The surface covered by the nanobody consisted of an acid-rich helix and the neighboring strands of the non-structural maintenance of chromosomes element 1 homolog from Lipomycetaceae, whose sequence here may represent a single domain. No binding was measured; every structure was computed, and every outcome was inferred from those structures.

Target sequence: MSAEERDLTDVHRALIQAFIVNRRFTSQELQKALASILTVSNQIARNDTEVAPEITARDITEEQIDDYIGAANSALYHLDYEIRCLTDSDNSLMWQLQVLE

Starting nanobody: QVQLVESGGGLVQPGGSLRLSCVASGFTVSFYDMNWFRQAPGKEREFVAGVTAPGGITYYADSVKGRFTVSRDDAKNTVYLQMNSLKPEDTGVYYCKRESYRPGGDLWGQGTQVTVSS

Here is the predicted structure of the unmutated complex.
């Protein structure tokens, strides 16, 4: 259990919206997108005069990526979509929104 | 830290039943495809049964179809394998596996011994 037990519903929705706009992400791009989503989510949750600490891409672990993708895919399943991880021609990882088979 | 812990193995007579449990820690089990494998002495680890993350679709190796049932309890973050009509050839160490979205992220439990004595 992480110290940041938050409502994944808002974060996974933002993640799905990001994939709708930009169908493909490298792992680095995905880390940056998640860091931005989480930073905004933390600021909204405080809803006060204090600035929430910035979450950077380096703070996002690969395990966290998997969890957020899994949560997003639970929602996407009902729309016949999924996010999959593919290996690109240079062996880099690409996360891609795809229609379910 | 993420972890899978299997339990429920034991010694049972042919025709008997056992229920294996795989308790997950550090991640949500329903976000991942979850599979059971087994390994008999001197043999390679082989697939037994599994359940998909979305949709909860179950699937089985031919050798266990109709006798084994895989299920998932999201509230307990646990995957089960109900094993009925056990045969001596079902003997082995049973492992729970979390399938990864990325290469190299697969997670295995420590295994639980099942022995079906003839």
């Amino acid at each position: 259990m992480s110290a940041e037990e938050r409502d994944l519903t808002d974060v996974h929705r933002a993640l799905i919206q990001a994939f709708i706009v930009n169908r493909r992400f490298t792992s680095q791009e995905l880390q940056k997108a998640l860091a931005s989503i989480l930073t905004v989510s933390n600021q909204i949750a405080r809803n006060d005069t204090e600035v929430a600490p910035e979450i950077t891409a380096r703070d996002i672990t690969e395990e966290q990526i998997d969890d957020y993708i899994g949560a997003a895919n639970s929602a996407l399943y009902h729309l016949d979509y999924e996010i999959r991880c593919l290996t690109d021609s240079d062996n880099s990882l690409m996360w891609q929104l795809q229609v379910l088979e | 830290q993420v972890q899978l812990v299997e339990s429920g193995g034991g010694l049972v007579q042919p025709g008997g039943s056992l229920r294996l449990s795989c308790v997950a820690s550090g991640f949500t089990v329903s976000f991942y495809d979850m599979n059971w494998f087994r390994q008999a002495p001197g043999k390679e680890r082989e697939f037994v049964a599994g359940v998909t993350a979305p949709g909860g679709i179950t699937y089985y190796a031919d050798s266990v179809k109709g006798r084994f049932t895989v299920s998932r309890d999201d509230a307990k973050n646990t995957v089960y394998l109900q094993m009925n009509s056990l045969k001596p050839e079902d003997t082995g160490v049973y492992y729970c596996k979390r399938e990864s979205y990325r290469p190299g992220g697969d997670l295995w439990g420590q295994g639980t011994q099942v022995t079906v004595s003839s």

Numbering ran sequentially along each chain and followed no antibody scheme. At the start, the binder's CDR1 lay along the target helix, CDR2 reached target Y77, and CDR3 spanned the helix and strands, while framework V2 rested on target E63. Each round was compared with the parent, the best design up to that point, and all substitutions were in the binder.

The first round introduced T28P+F31Y into CDR1, where T28 had no stable contact and F31 lay against target D67, G70 and A71. Predicted binding was essentially unchanged. Y31 covered the same residues and P28 only grazed D67, suggesting that one aromatic ring could stand in for another. The starting design remained the parent.

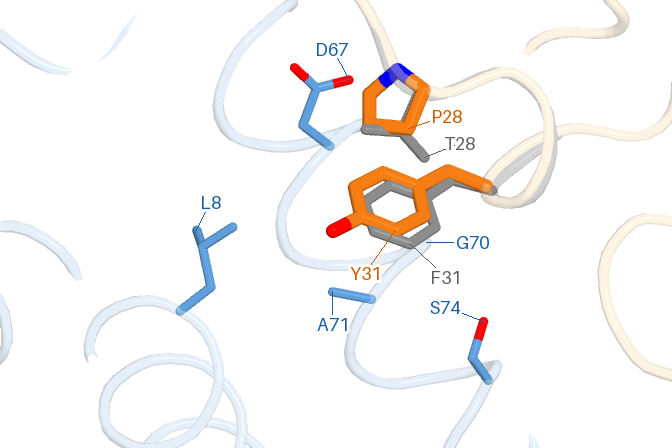
T28P+F31Y near target D67, G70 and A71, with old side chains in gray, new ones in orange and target residues in blue. In every panel, a dashed line is a polar contact in that particular model; the text follows the consensus of the predictions, so the two can differ.

R98G removed a CDR3 side chain that formed a salt bridge with target E63. It was predicted to be very harmful, and the variant could not be placed reliably on the target. The arginine probably anchored the loop to the acidic helix, although glycine may also have loosened the loop itself.

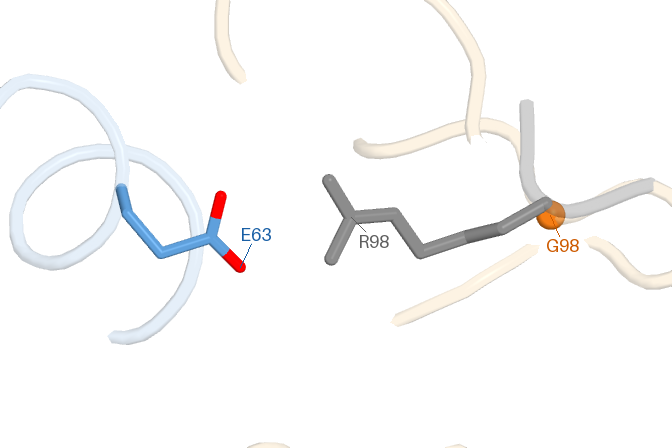
R98G laid onto the parent's pose, beside target E63.

In Y32P+G55F, the original Y32 packed against target D66 and hydrogen-bonded to D67, including its backbone, whereas G55 in CDR2 only brushed Y77. Predicted affinity fell sharply, and no dependable binding mode emerged. Proline could not have reproduced the tyrosine's hydrogen bonds, a plausible cause, but the effect of F55 could not be separated.

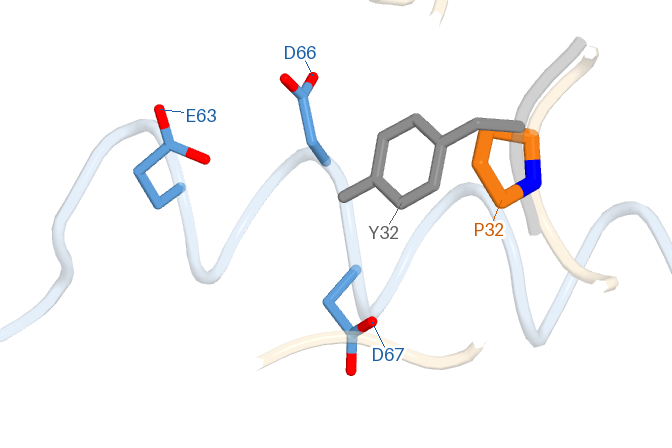
Y32P near target E63, D66 and D67.

G26A+G55L replaced glycines that lightly touched target D67 and Y77, respectively. The pair was computed to be unfavorable. A26 made no lasting contact, while L55 packed on Y77, and binder P54 and R102 reached target S74 and L93. These added contacts did not explain the decline.

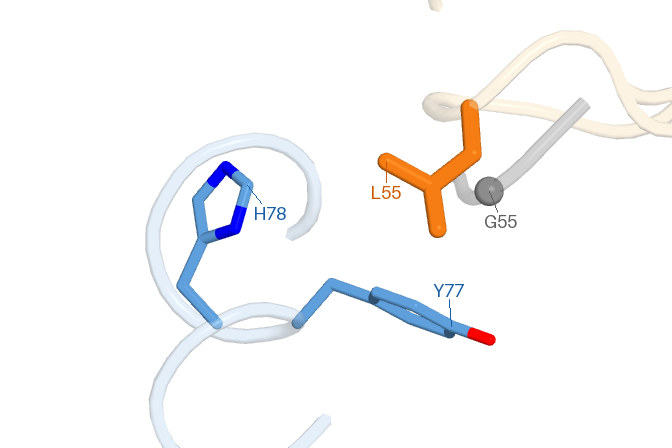
G55L near target Y77 and H78.

Y101P+P103I altered CDR3, where Y101 lay against target D66, I69, G70 and W95, and P103 against L93. This was expected to reduce affinity greatly. P101 met only C85 and I103 skimmed N91. Binder R102 gained packing on target L93 but lost it on D66, and binder V2 left E63. Removal of the ring spanning helix and strand was a likely cause, though moving the proline could also have reshaped the loop.

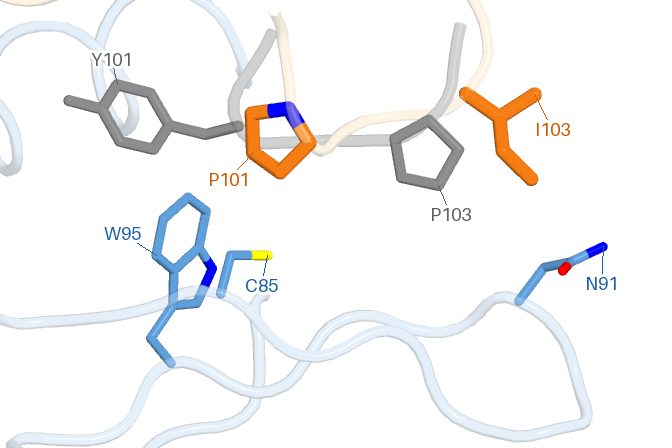
Y101P+P103I with the parent laid onto the new pose, near target C85, N91 and W95.

F31Y+P54E paired the earlier change over target D67, G70 and A71 with replacement of a proline resting on Y77. Predicted binding was reduced. E54 still met Y77, but Y31 no longer reached D67. Since F31Y had been tolerated in another pairing, suspicion fell on the glutamate, which added negative charge near an already acidic target.

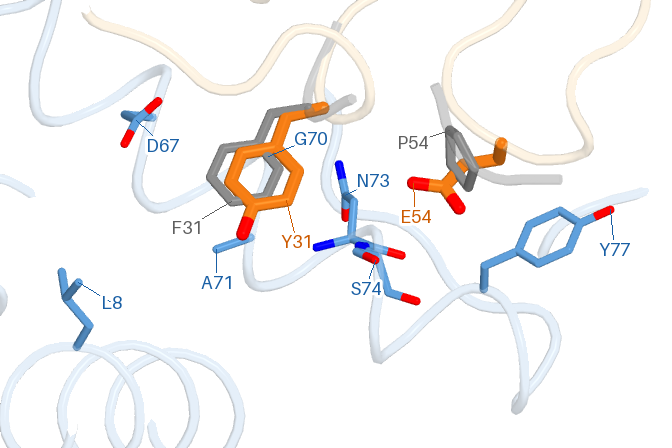
F31Y+P54E near target D67, G70, A71 and Y77.

Y32H+S100K changed the tyrosine engaging target D66 and D67, along with a serine at the edge of D66. The combination was computed to be strongly unfavorable. H32 kept the packing and a hydrogen bond to D67 but lost the bond to its backbone, and K100 found no stable partner. Binder T28 gained a backbone bond to D67, while R102 lost its E63 salt bridge and D66 packing. Extra positive charge was apparently not enough to offset a disturbed grip on the helix.

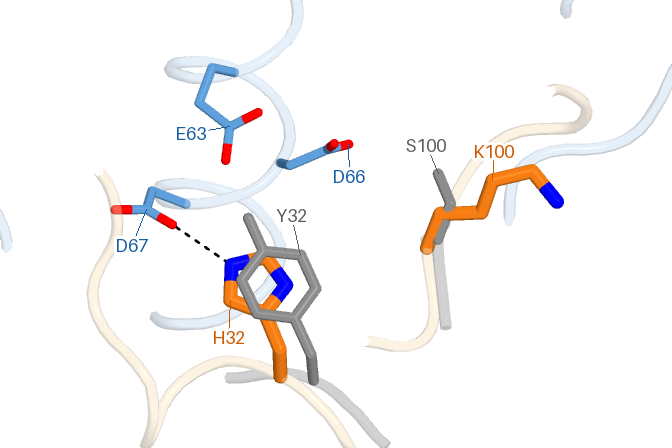
Y32H+S100K near target E63, D66 and D67.

With F31T+G55V, the ring over target D67, G70 and A71 and the glycine near Y77 both became small branched residues. Predicted affinity fell. T31 covered only G70, while V55 packed on Y77 and binder P54 on S74. CDR3 gained backbone hydrogen bonds to target R84 and C85 but lost packing on D66 and the R102 bridge to E63. Poorer coverage of the helix may have outweighed the gains.

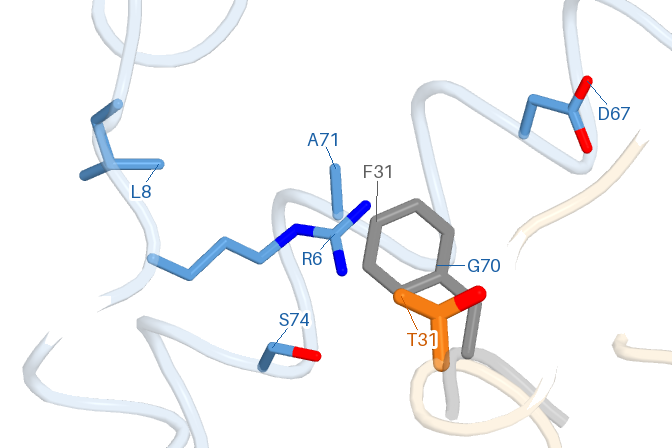
F31T near target D67, G70 and A71.

G55S was tried alone at the position just touching target Y77 and was predicted to be harmless. S55 packed on Y77 and binder P54 reached S74, but without clear benefit, so the parent was retained. Glycine was evidently dispensable here.

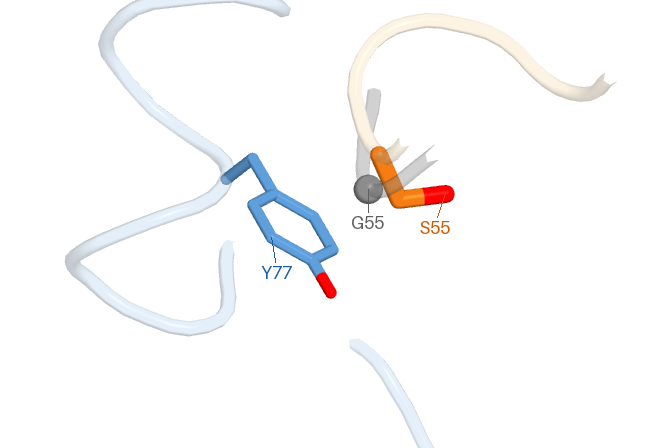
G55S beside target Y77.

P54D+I57W replaced CDR2 residues that respectively rested on and grazed target Y77. It was expected to reduce affinity. D54 stayed on Y77, whereas W57 had no persistent contact. CDR3 again gained backbone bonds to target R84 and C85 while losing D66 packing and the R102 bridge to E63. An acid at binder position 54 had now appeared in both this decline and that of F31Y+P54E, though never alone.

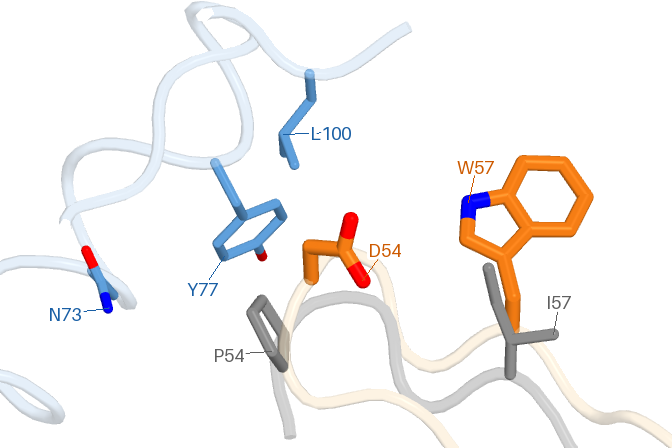
P54D+I57W near target N73, Y77 and L100.

R98T+R102K exchanged the arginine bridging to target E63 and the one bridging to E62, E63 and D66. It was predicted to be severely harmful, and the model gave no trustworthy placement. Given the result for R98G, loss of R98 could have sufficed, leaving the lysine's effect unknown.

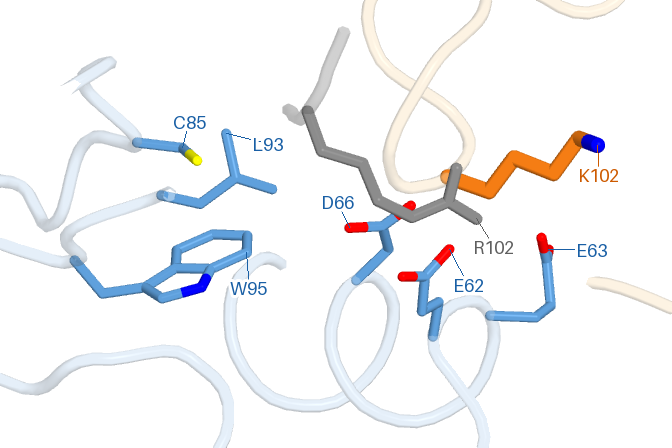
R102K laid onto the parent's pose, near target E62, E63 and D66.

P54A+G56A changed the proline on target Y77 and a glycine with no regular partner. Predicted binding stayed about the same, and the parent was kept. A54 preserved the Y77 contact and A56 made none, while binder R102 traded its E63 bridge for packing on L93. Position 54 thus seemed to accept a small neutral residue without needing proline.

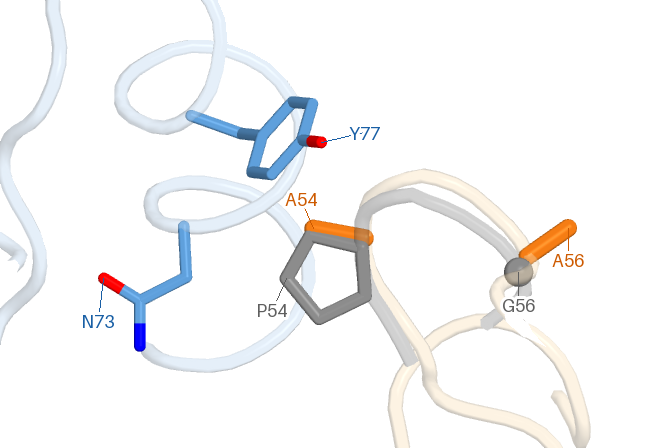
P54A+G56A near target N73 and Y77.

Y101W enlarged the ring lying against target D66, I69, G70 and W95. Predicted affinity rose, and this variant became the parent. W101 kept those contacts and extended to N73 and E82, while binder S100 and the R102 backbone gained hydrogen bonds to D66. The broader indole probably filled the space between helix and strands more completely.

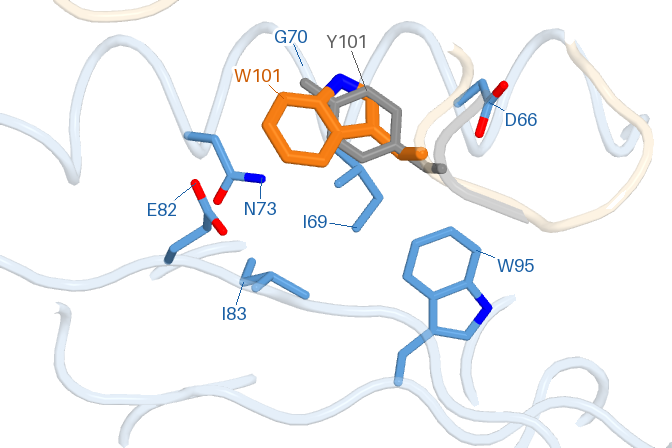
Y101W among target D66, I69, G70, N73, E82 and W95.

G55Q+R102N replaced the glycine near target Y77 and an arginine that now bridged to E62, E63 and D66 and also touched W95. Predicted binding was about unchanged, and neither substitution was carried forward. N102 lost the salt bridges but hydrogen-bonded to E62 and kept both the W95 contact and the backbone bond to D66. Q55 packed on Y77, and binder P103 left L93. Binder R98 gained a bridge to D66, which may have helped make charge at position 102 dispensable.

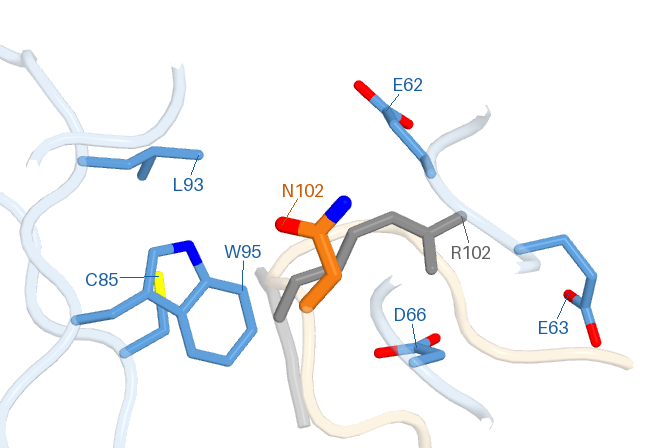
R102N near target E62, E63, D66 and W95.

F31M put a flexible chain in place of the ring, which in this parent covered target G70 and A71. On its own, it was computed to be highly unfavorable. M31 touched the same residues, and binder R102 lost its E63 bridge, changes that hardly explained so large a drop. A flat, rigid ring may have fitted better over the shallow surface left by glycine and alanine.

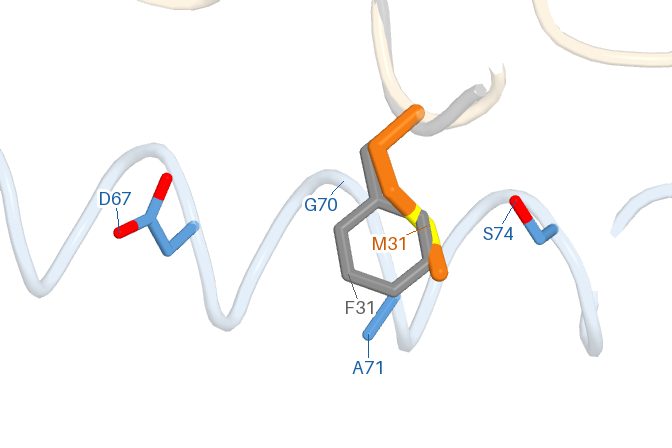
F31M near target G70 and A71.

R102Y+G105R replaced the arginine engaging target E62, E63, D66 and W95, together with a glycine that had no stable contact. The pair was predicted to be helpful and joined Y101W in a new parent. Y102 packed against E62, I65, L93 and W95, hydrogen-bonded to E62 and kept the backbone bond to D66. R105 took over the salt bridges to E62, E63 and D66. Binder R98 and W101 also bonded to D66, although S100 ceased to, and W101 reached R84. The substitutions seemed to divide the work between nonpolar packing and charge pairing, but neither was tested alone.

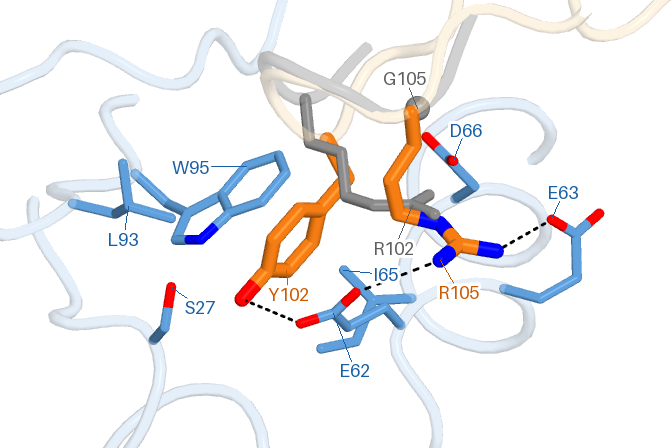
R102Y+G105R near target E62, E63, I65, D66, L93 and W95.

Y102L+P103M changed the tyrosine on target E62, I65, L93 and W95 and the proline on C85 and L93. Predicted binding was reduced, and the parent stood. L102 kept packing on E62 and W95 and the backbone bond to D66, but lost I65, L93 and the hydrogen bond to E62. M103 met C85 and T87 but not L93. Leucine's shorter reach and lack of a polar group may have mattered, as may the loss of proline's rigidity.

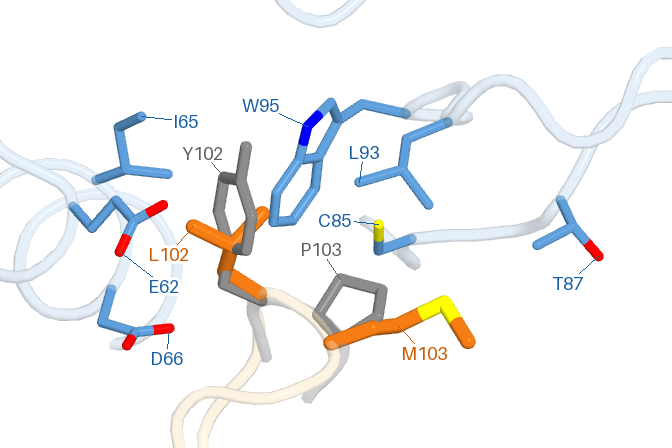
Y102L+P103M near target E62, I65, C85, T87, L93 and W95.

The best design overall was therefore Y101W+R102Y+G105R, which had a confidently modelled interface and higher predicted affinity than the starting nanobody.

Final nanobody: QVQLVESGGGLVQPGGSLRLSCVASGFTVSFYDMNWFRQAPGKEREFVAGVTAPGGITYYADSVKGRFTVSRDDAKNTVYLQMNSLKPEDTGVYYCKRESWYPGRDLWGQGTQVTVSS

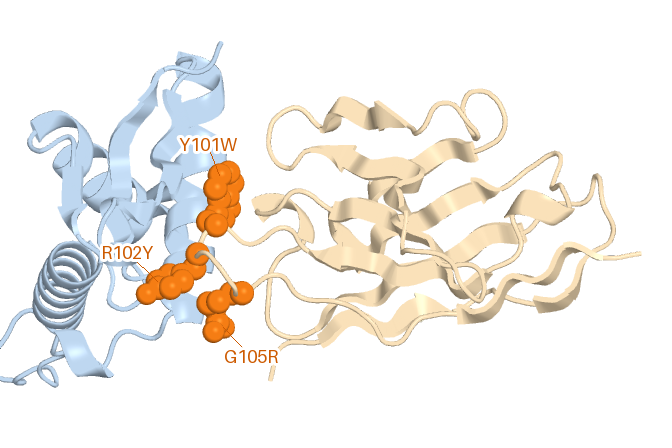
The final complex, with the target in pale blue, the binder in pale orange and the side chains differing from the start as orange spheres.

Taken together, the predictions favored a binder that combined well-placed positive charge with aromatic packing. Arginines at binder positions 98 and 105 met the target's acidic E62, E63 and D66. Tryptophan at 101 spanned the helix and strands, and tyrosine at 102, supported by R105, covered target I65, L93 and W95, with binder P103 alongside. In CDR1, the predictions favored an aromatic ring at 31 over target G70 and A71, and tyrosine at 32 bonding to D67. They argued against removing R98 or placing nonaromatic residues at 31 and, more tentatively because the substitutions came in pairs, against replacing Y32 or P103, proline at 101, acids at 54 and hydrophobic residues at 55. Additional CDR2 packing on target Y77 brought no clear predicted gain.